Side-chain replacements in a minibinder against a DinB-like protein

The surface covered by this binder lay across several helices and neighbouring loops of a DinB-like domain-containing protein, where hydrophobic side chains mixed with histidines and other polar groups.

Target sequence: MTETQMLINQTADAYQWINKLVETVPFEKWKIIPPTVESSIDWQLGHLIISQYFHSILVIRGHQMDILQQLPIREYSDLFTQSEPSQSVGKVASAKLLADLRVMQQKSLAVLTTLQVWELDHRLEPTPTAHPIATTKREAIDWNIKHTMYHCGQIGLIKRVVDKRHDFGLRVAK

Starting sequence of the 78-residue minibinder: SNLTKDDRAVIRRILKKMKKFLAKYPQYRAEQQRYHDELMKIIRESPPEERLEFLEDLETALTQFNDLDSDEYFAQIH

All structures and binding effects here were model predictions, and experiments might show something different. Each variant was made from, and compared with, the best design so far, called the reference. Replacements were always in the binder.

The first variant changed Y to Q at position 73 and F to R at position 74, in the binder's terminal loop. The starting design had no reliable placement on the target, so the old contacts were unknown. This pair scored below the start and was dropped. Its placement was also uncertain, leaving no contacts to explain the result.

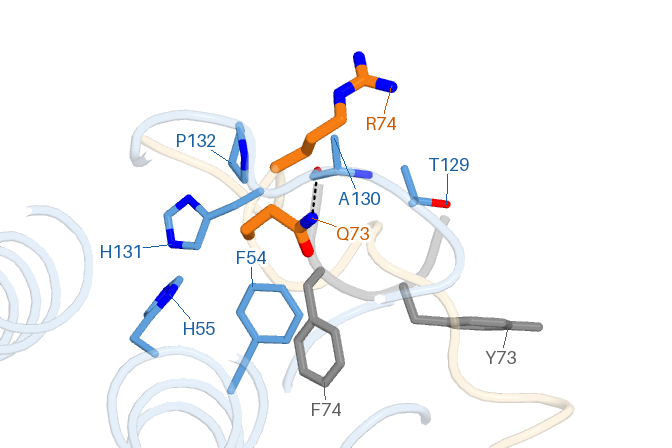
Y to Q at 73 and F to R at 74 near target F54, H55 and P132, with the old binder laid onto the new pose, old side chains gray, new ones orange and target residues blue. These views use one predicted model apiece and draw its polar contacts as dashes; the discussion ignores those that don't recur across predictions.

Next came D to K at position 57, in helix 3, and H to F at position 78, the last residue. Again the old contacts were unknown. The pair was predicted to boost binding greatly and became the reference. The binder now took a defined pose, with K57 against target Q69 and F78 against target H55, I133 and W143. Phenylalanine plausibly suited that largely hydrophobic patch better than histidine, though either replacement could have contributed.

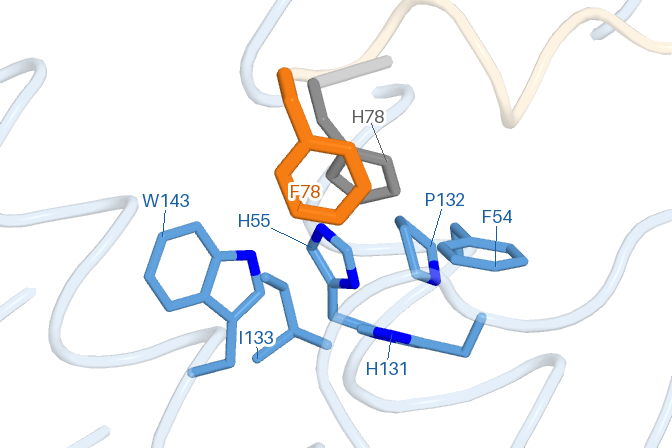
H to F at 78, with target H55, I133 and W143.

The third variant combined D to N at position 69, Q to K at position 76 and I to F at position 77. Binder D69 had grazed target P128, Q76 had brushed target H47, T81 and Q82, and I77 had rested on target I50. It scored far above the reference, and all three were carried forward. In a shifted pose, N69 lightly touched target H63 and P128, K76 formed a salt bridge with target D78 despite the like charge of target R74 nearby, and F77 met target D78 and Q82. Binder F65 also gained contact with target L68, and binder D67 and Y73 with target R74, so the benefit may have been spread across the interface.

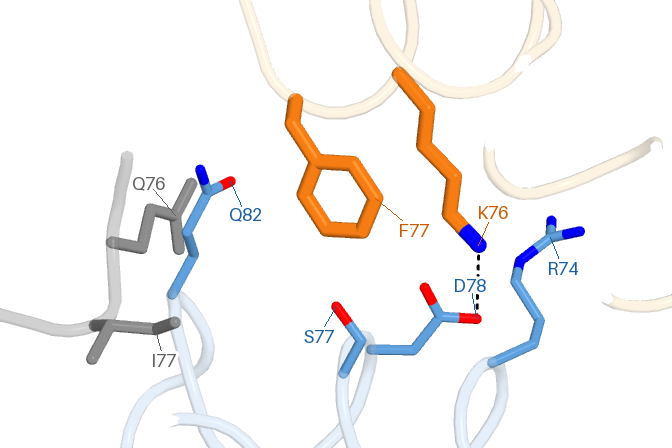
I to F at 77 and Q to K at 76 near target R74, D78 and Q82, with the old binder laid onto the new pose.

L to V at position 58 was paired with F to K at position 74. The leucine had skimmed target M65 and Q69, while the phenylalanine had lain against target P128 and T129. Predicted to boost binding, this variant became the reference. V58 only grazed target Q69 and K74 had no lasting partner, but the backbone of binder A75 gained a hydrogen bond to target T129, K76 settled against target Q82, and F77 reached target F54. Removing a bulky ring may have let the loop seat better.

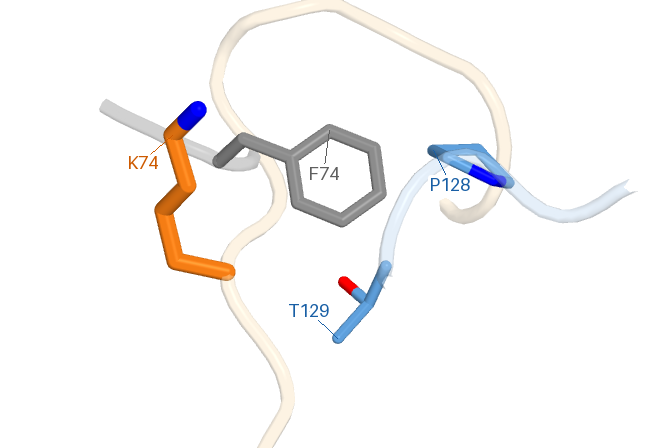
F to K at 74, beside target P128 and T129.

Another variant changed L to Y at position 68 and K to E at position 76. Binder L68 had nestled among target H63, I73 and R74, and K76 had leaned on target Q82. The result scored far below the reference. Y68 contacted target L58 and H63 instead, E76 made only glancing contacts, and binder A75 lost its hydrogen bond. Tyrosine may have been too large for the leucine's site, and glutamate may have been unwelcome near target D78.

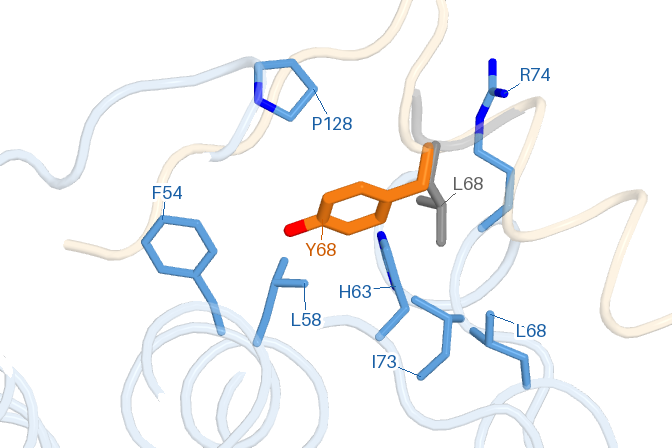
L to Y at 68, among target L58, H63, I73 and R74.

Y to W at position 35, in helix 2, came with F to W at position 65, in helix 3. Y35 had covered target M65, and F65 target H63 and L68. These replacements were predicted to diminish binding sharply. Both tryptophans kept the same partners, so the contacts did not explain the loss, although excess bulk was a possibility.

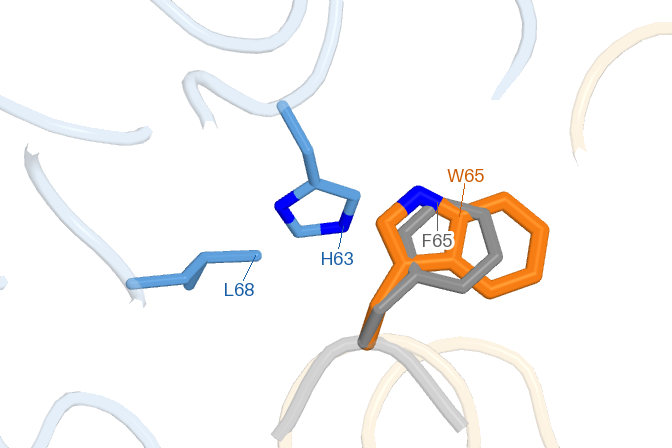
F to W at 65, with target H63 and L68.

The seventh variant joined Q to L at position 64 with L to Y at position 68. Binder Q64, in helix 3, had hydrogen-bonded to the backbone of target L68, L71, I73 and R74 while touching target P72; binder L68 had contacted target H63, I73 and R74. It scored far below the reference, and no dependable pose remained. A leucine side chain cannot make hydrogen bonds, which probably mattered, though the tyrosine could have shared the blame.

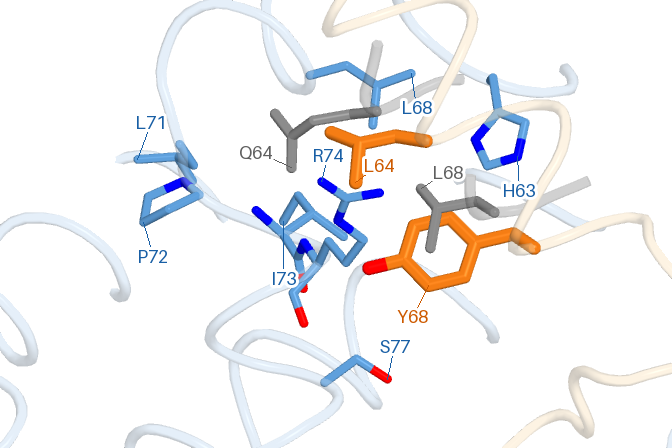
Q to L at 64 and L to Y at 68, near target H63, L71, I73 and R74.

Q to L at position 64 was then combined with F to L at position 78. Q64 had gripped the target backbone, while F78 had lain on target P132 and hydrogen-bonded through its own backbone to target H47 and H147. The combination was predicted to diminish binding greatly. The binder could not be placed reliably, perhaps because it had lost both a polar anchor and its terminal ring.

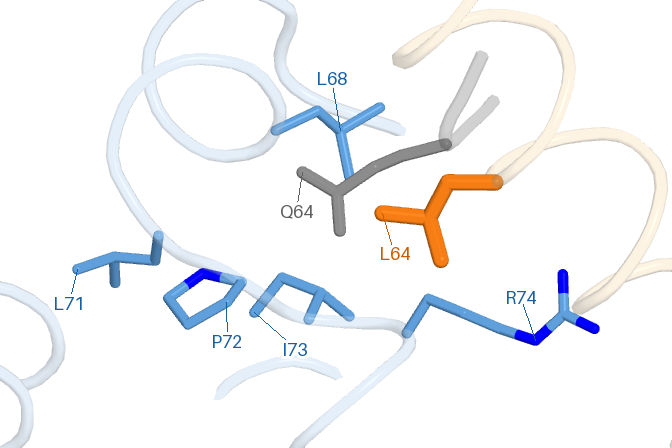
Q to L at 64, with target L68, L71, P72, I73 and R74.

The ninth variant carried Y to F at position 28, E to H at position 38 and Q to G at position 64. Y28, in a loop, had brushed target P128; E38, in helix 2, had rested on target M65; and Q64 had bonded to the target backbone. This set scored far below the reference and gave no trustworthy pose. Glycine removes the amide and tends to destabilize helices, a likely contribution that could not be separated from the others.

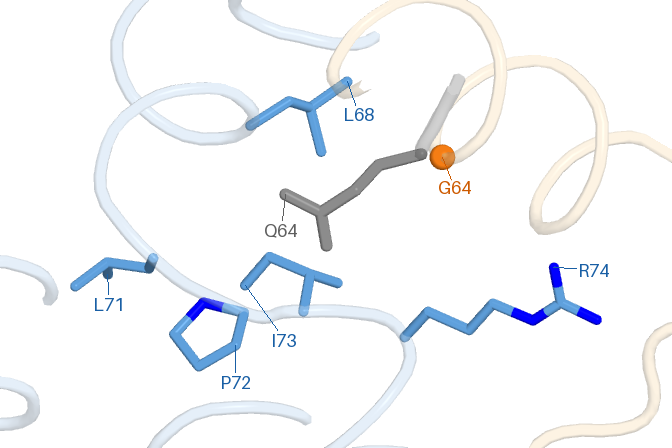
Q to G at 64, beside target L68 and L71 through R74.

Y to A at position 35, F to P at position 65 and F to L at position 78 followed. The old rings had contacted target M65, target H63 and L68, and target P132, respectively. Together the replacements were predicted to diminish binding severely. In a different pose, A35 and P65 hardly reached the target, while the backbone of L78 bonded to target H47 and H151. Lost aromatic packing and a proline within helix 3 were both plausible causes.

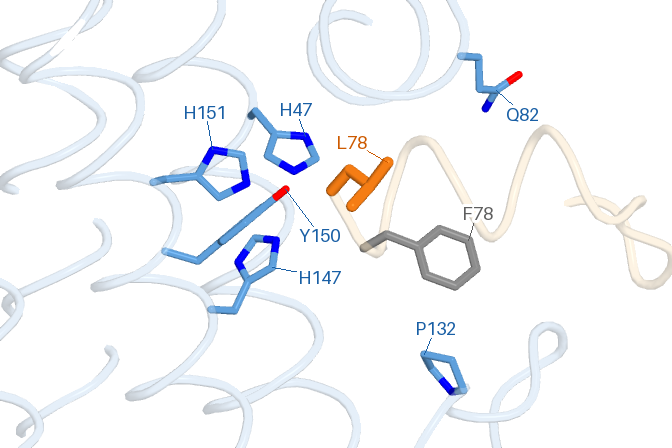
F to L at 78, with target H47, P132, H147 and H151.

The next pair was Q to F at position 64 and N to L at position 69. The glutamine had bonded to the target backbone, and the asparagine had sat against target P128. This variant fell far below the reference, with no clear placement. Like leucine and glycine, phenylalanine at 64 offered no side-chain hydrogen bonds, which suggested a common cause.

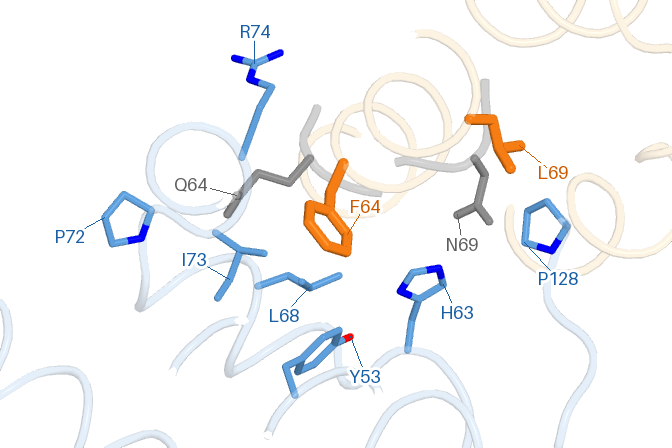
Q to F at 64 and N to L at 69, near target L68, I73 and P128.

A to L at position 61 accompanied N to F at position 69. From helix 3, A61 had fitted against target L68 and Q69, and N69 against target P128. The pair was predicted to diminish binding heavily. No reliable pose emerged; either larger side chain might have held the helix away from the target.

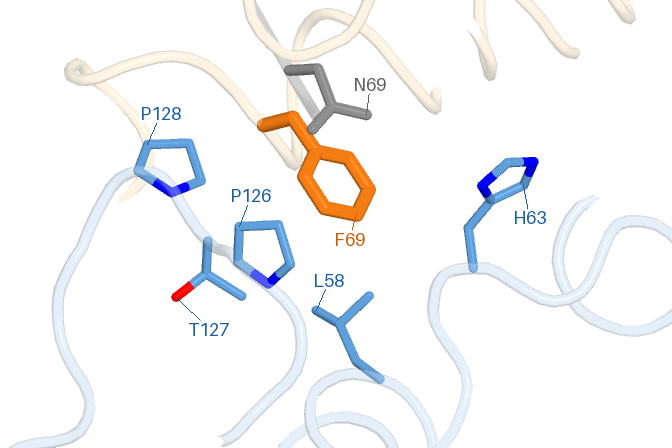
N to F at 69, with target H63 and P128.

The thirteenth variant changed Q to M at position 32, R to K at position 34 and F to I at position 77. In helix 2, Q32 had lacked a steady partner and R34 had grazed target M65. F77 had touched target I50 and F54, with a backbone hydrogen bond to target H55. The variant scored about level with the reference, which was retained. M32 and K34 stayed peripheral, and I77 kept both hydrophobic partners. That packing apparently sufficed, although the bond to target H55 and the one from binder F78 to target H47 disappeared.

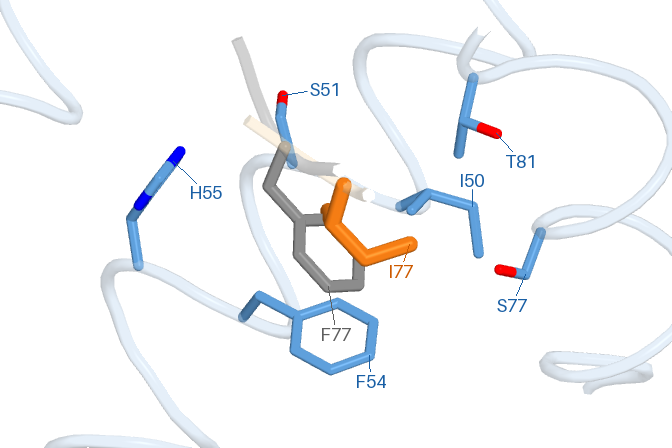
F to I at 77, beside target I50, F54 and H55.

F to G at position 65 was tried with A to G at position 75. F65 had pressed on target H63 and L68, and the A75 backbone had bonded to target T129. This variant scored far below the reference. Both glycines made only faint contacts, and binder D67 and K76 lost their packing, although binder E31 and N69 gained contacts with target H63, and binder A61 with target M65. The missing ring and added flexibility probably outweighed those gains.

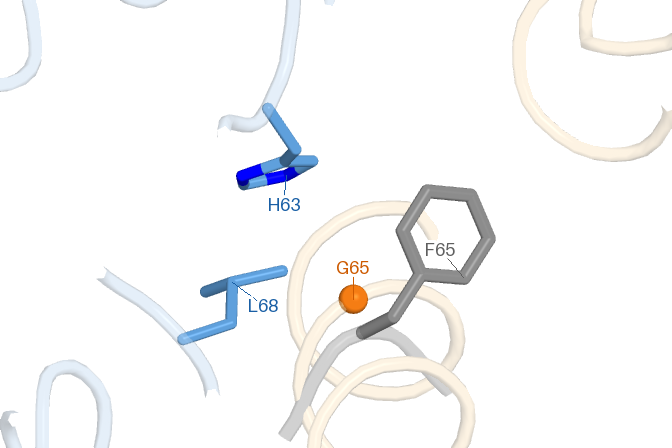
F to G at 65, with target H63 and L68.

L to Y at position 68 was next paired with F to I at position 77. The leucine had contacted target H63, I73 and R74, and the phenylalanine target I50, F54 and H55. The replacements were predicted to diminish binding greatly. Y68 again met target L58 and H63, I77 kept only target F54, and binder F65 and D67 lost their packing against target L68 and R74, respectively. Because isoleucine at 77 had been tolerated earlier, tyrosine was the likelier cause.

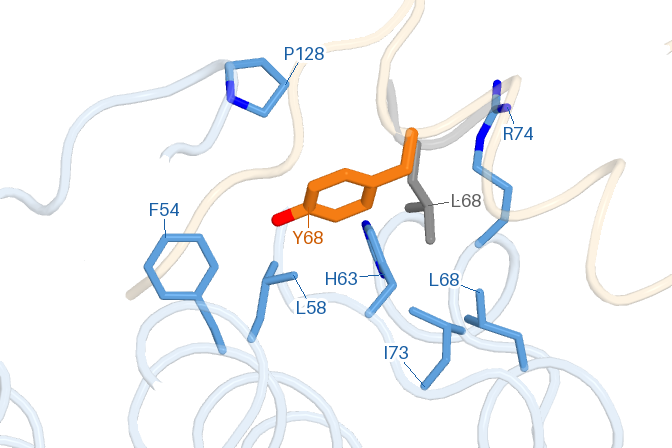
L to Y at 68, near target F54, L58, H63 and I73.

Another variant made K to S at position 57 and F to W at position 77. K57 had leaned on target Q69, and F77 on target I50 and F54. Predicted binding was essentially unchanged, and the reference stayed. S57 touched and hydrogen-bonded to target Q69, while W77 added target Y53, L58, I73 and T129 to its partners. Binder A75 lost its bond to target T129, which may have offset the wider contact.

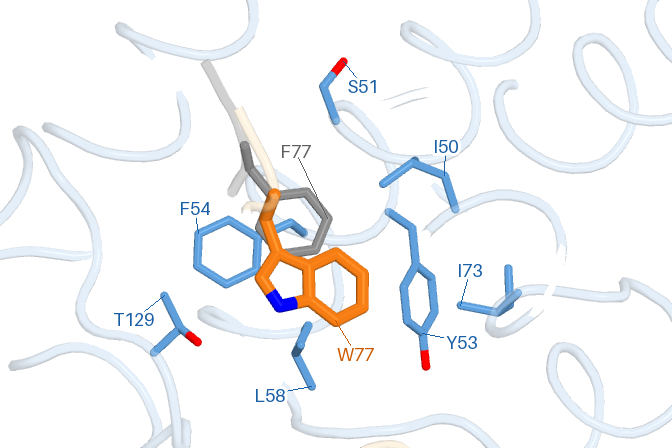
F to W at 77, among target I50, Y53, F54, L58, I73 and T129.

The best design overall was the fourth variant, which scored far above the start and had a confidently predicted interface. It carried K57, V58, N69, K74, K76, F77 and F78.

Final sequence: SNLTKDDRAVIRRILKKMKKFLAKYPQYRAEQQRYHDELMKIIRESPPEERLEFLEKVETALTQFNDLNSDEYKAKFF

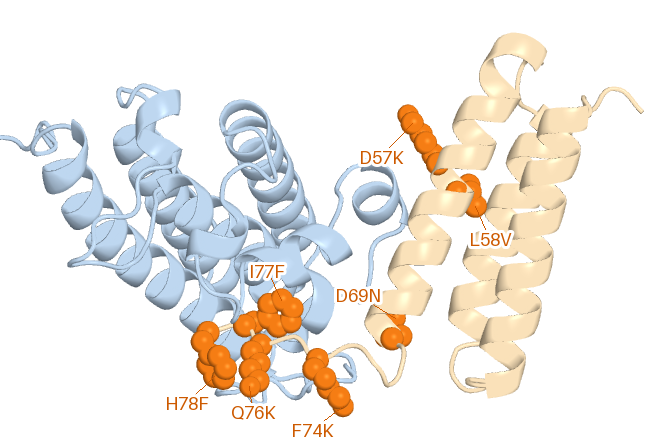
The whole final complex, with the target pale blue, the binder pale orange and side chains that differ from the start as orange spheres.

The predictions favored an interface carried by the binder's helix 3 and terminal loop. On the helix, that meant glutamine at 64 to bond with the target backbone, phenylalanine at 65 and leucine at 68 against the patch around target H63, and compact residues at 61 and 69. Binder Y35 and E38 covered target M65, and binder D67 paired with target R74. In the loop, the favored pattern was alanine at 75, lysines at 74 and 76, phenylalanine at 78, and a hydrophobic residue at 77 facing target I50 and F54, where phenylalanine, isoleucine and tryptophan all appeared acceptable.

Because replacements came in groups, these single-position preferences remained inferences. The predictions disfavored variants that removed the amide at 64, put tyrosine at 68, placed glycine, proline or tryptophan at 65, enlarged 61 and 69, or reversed the charge at 76.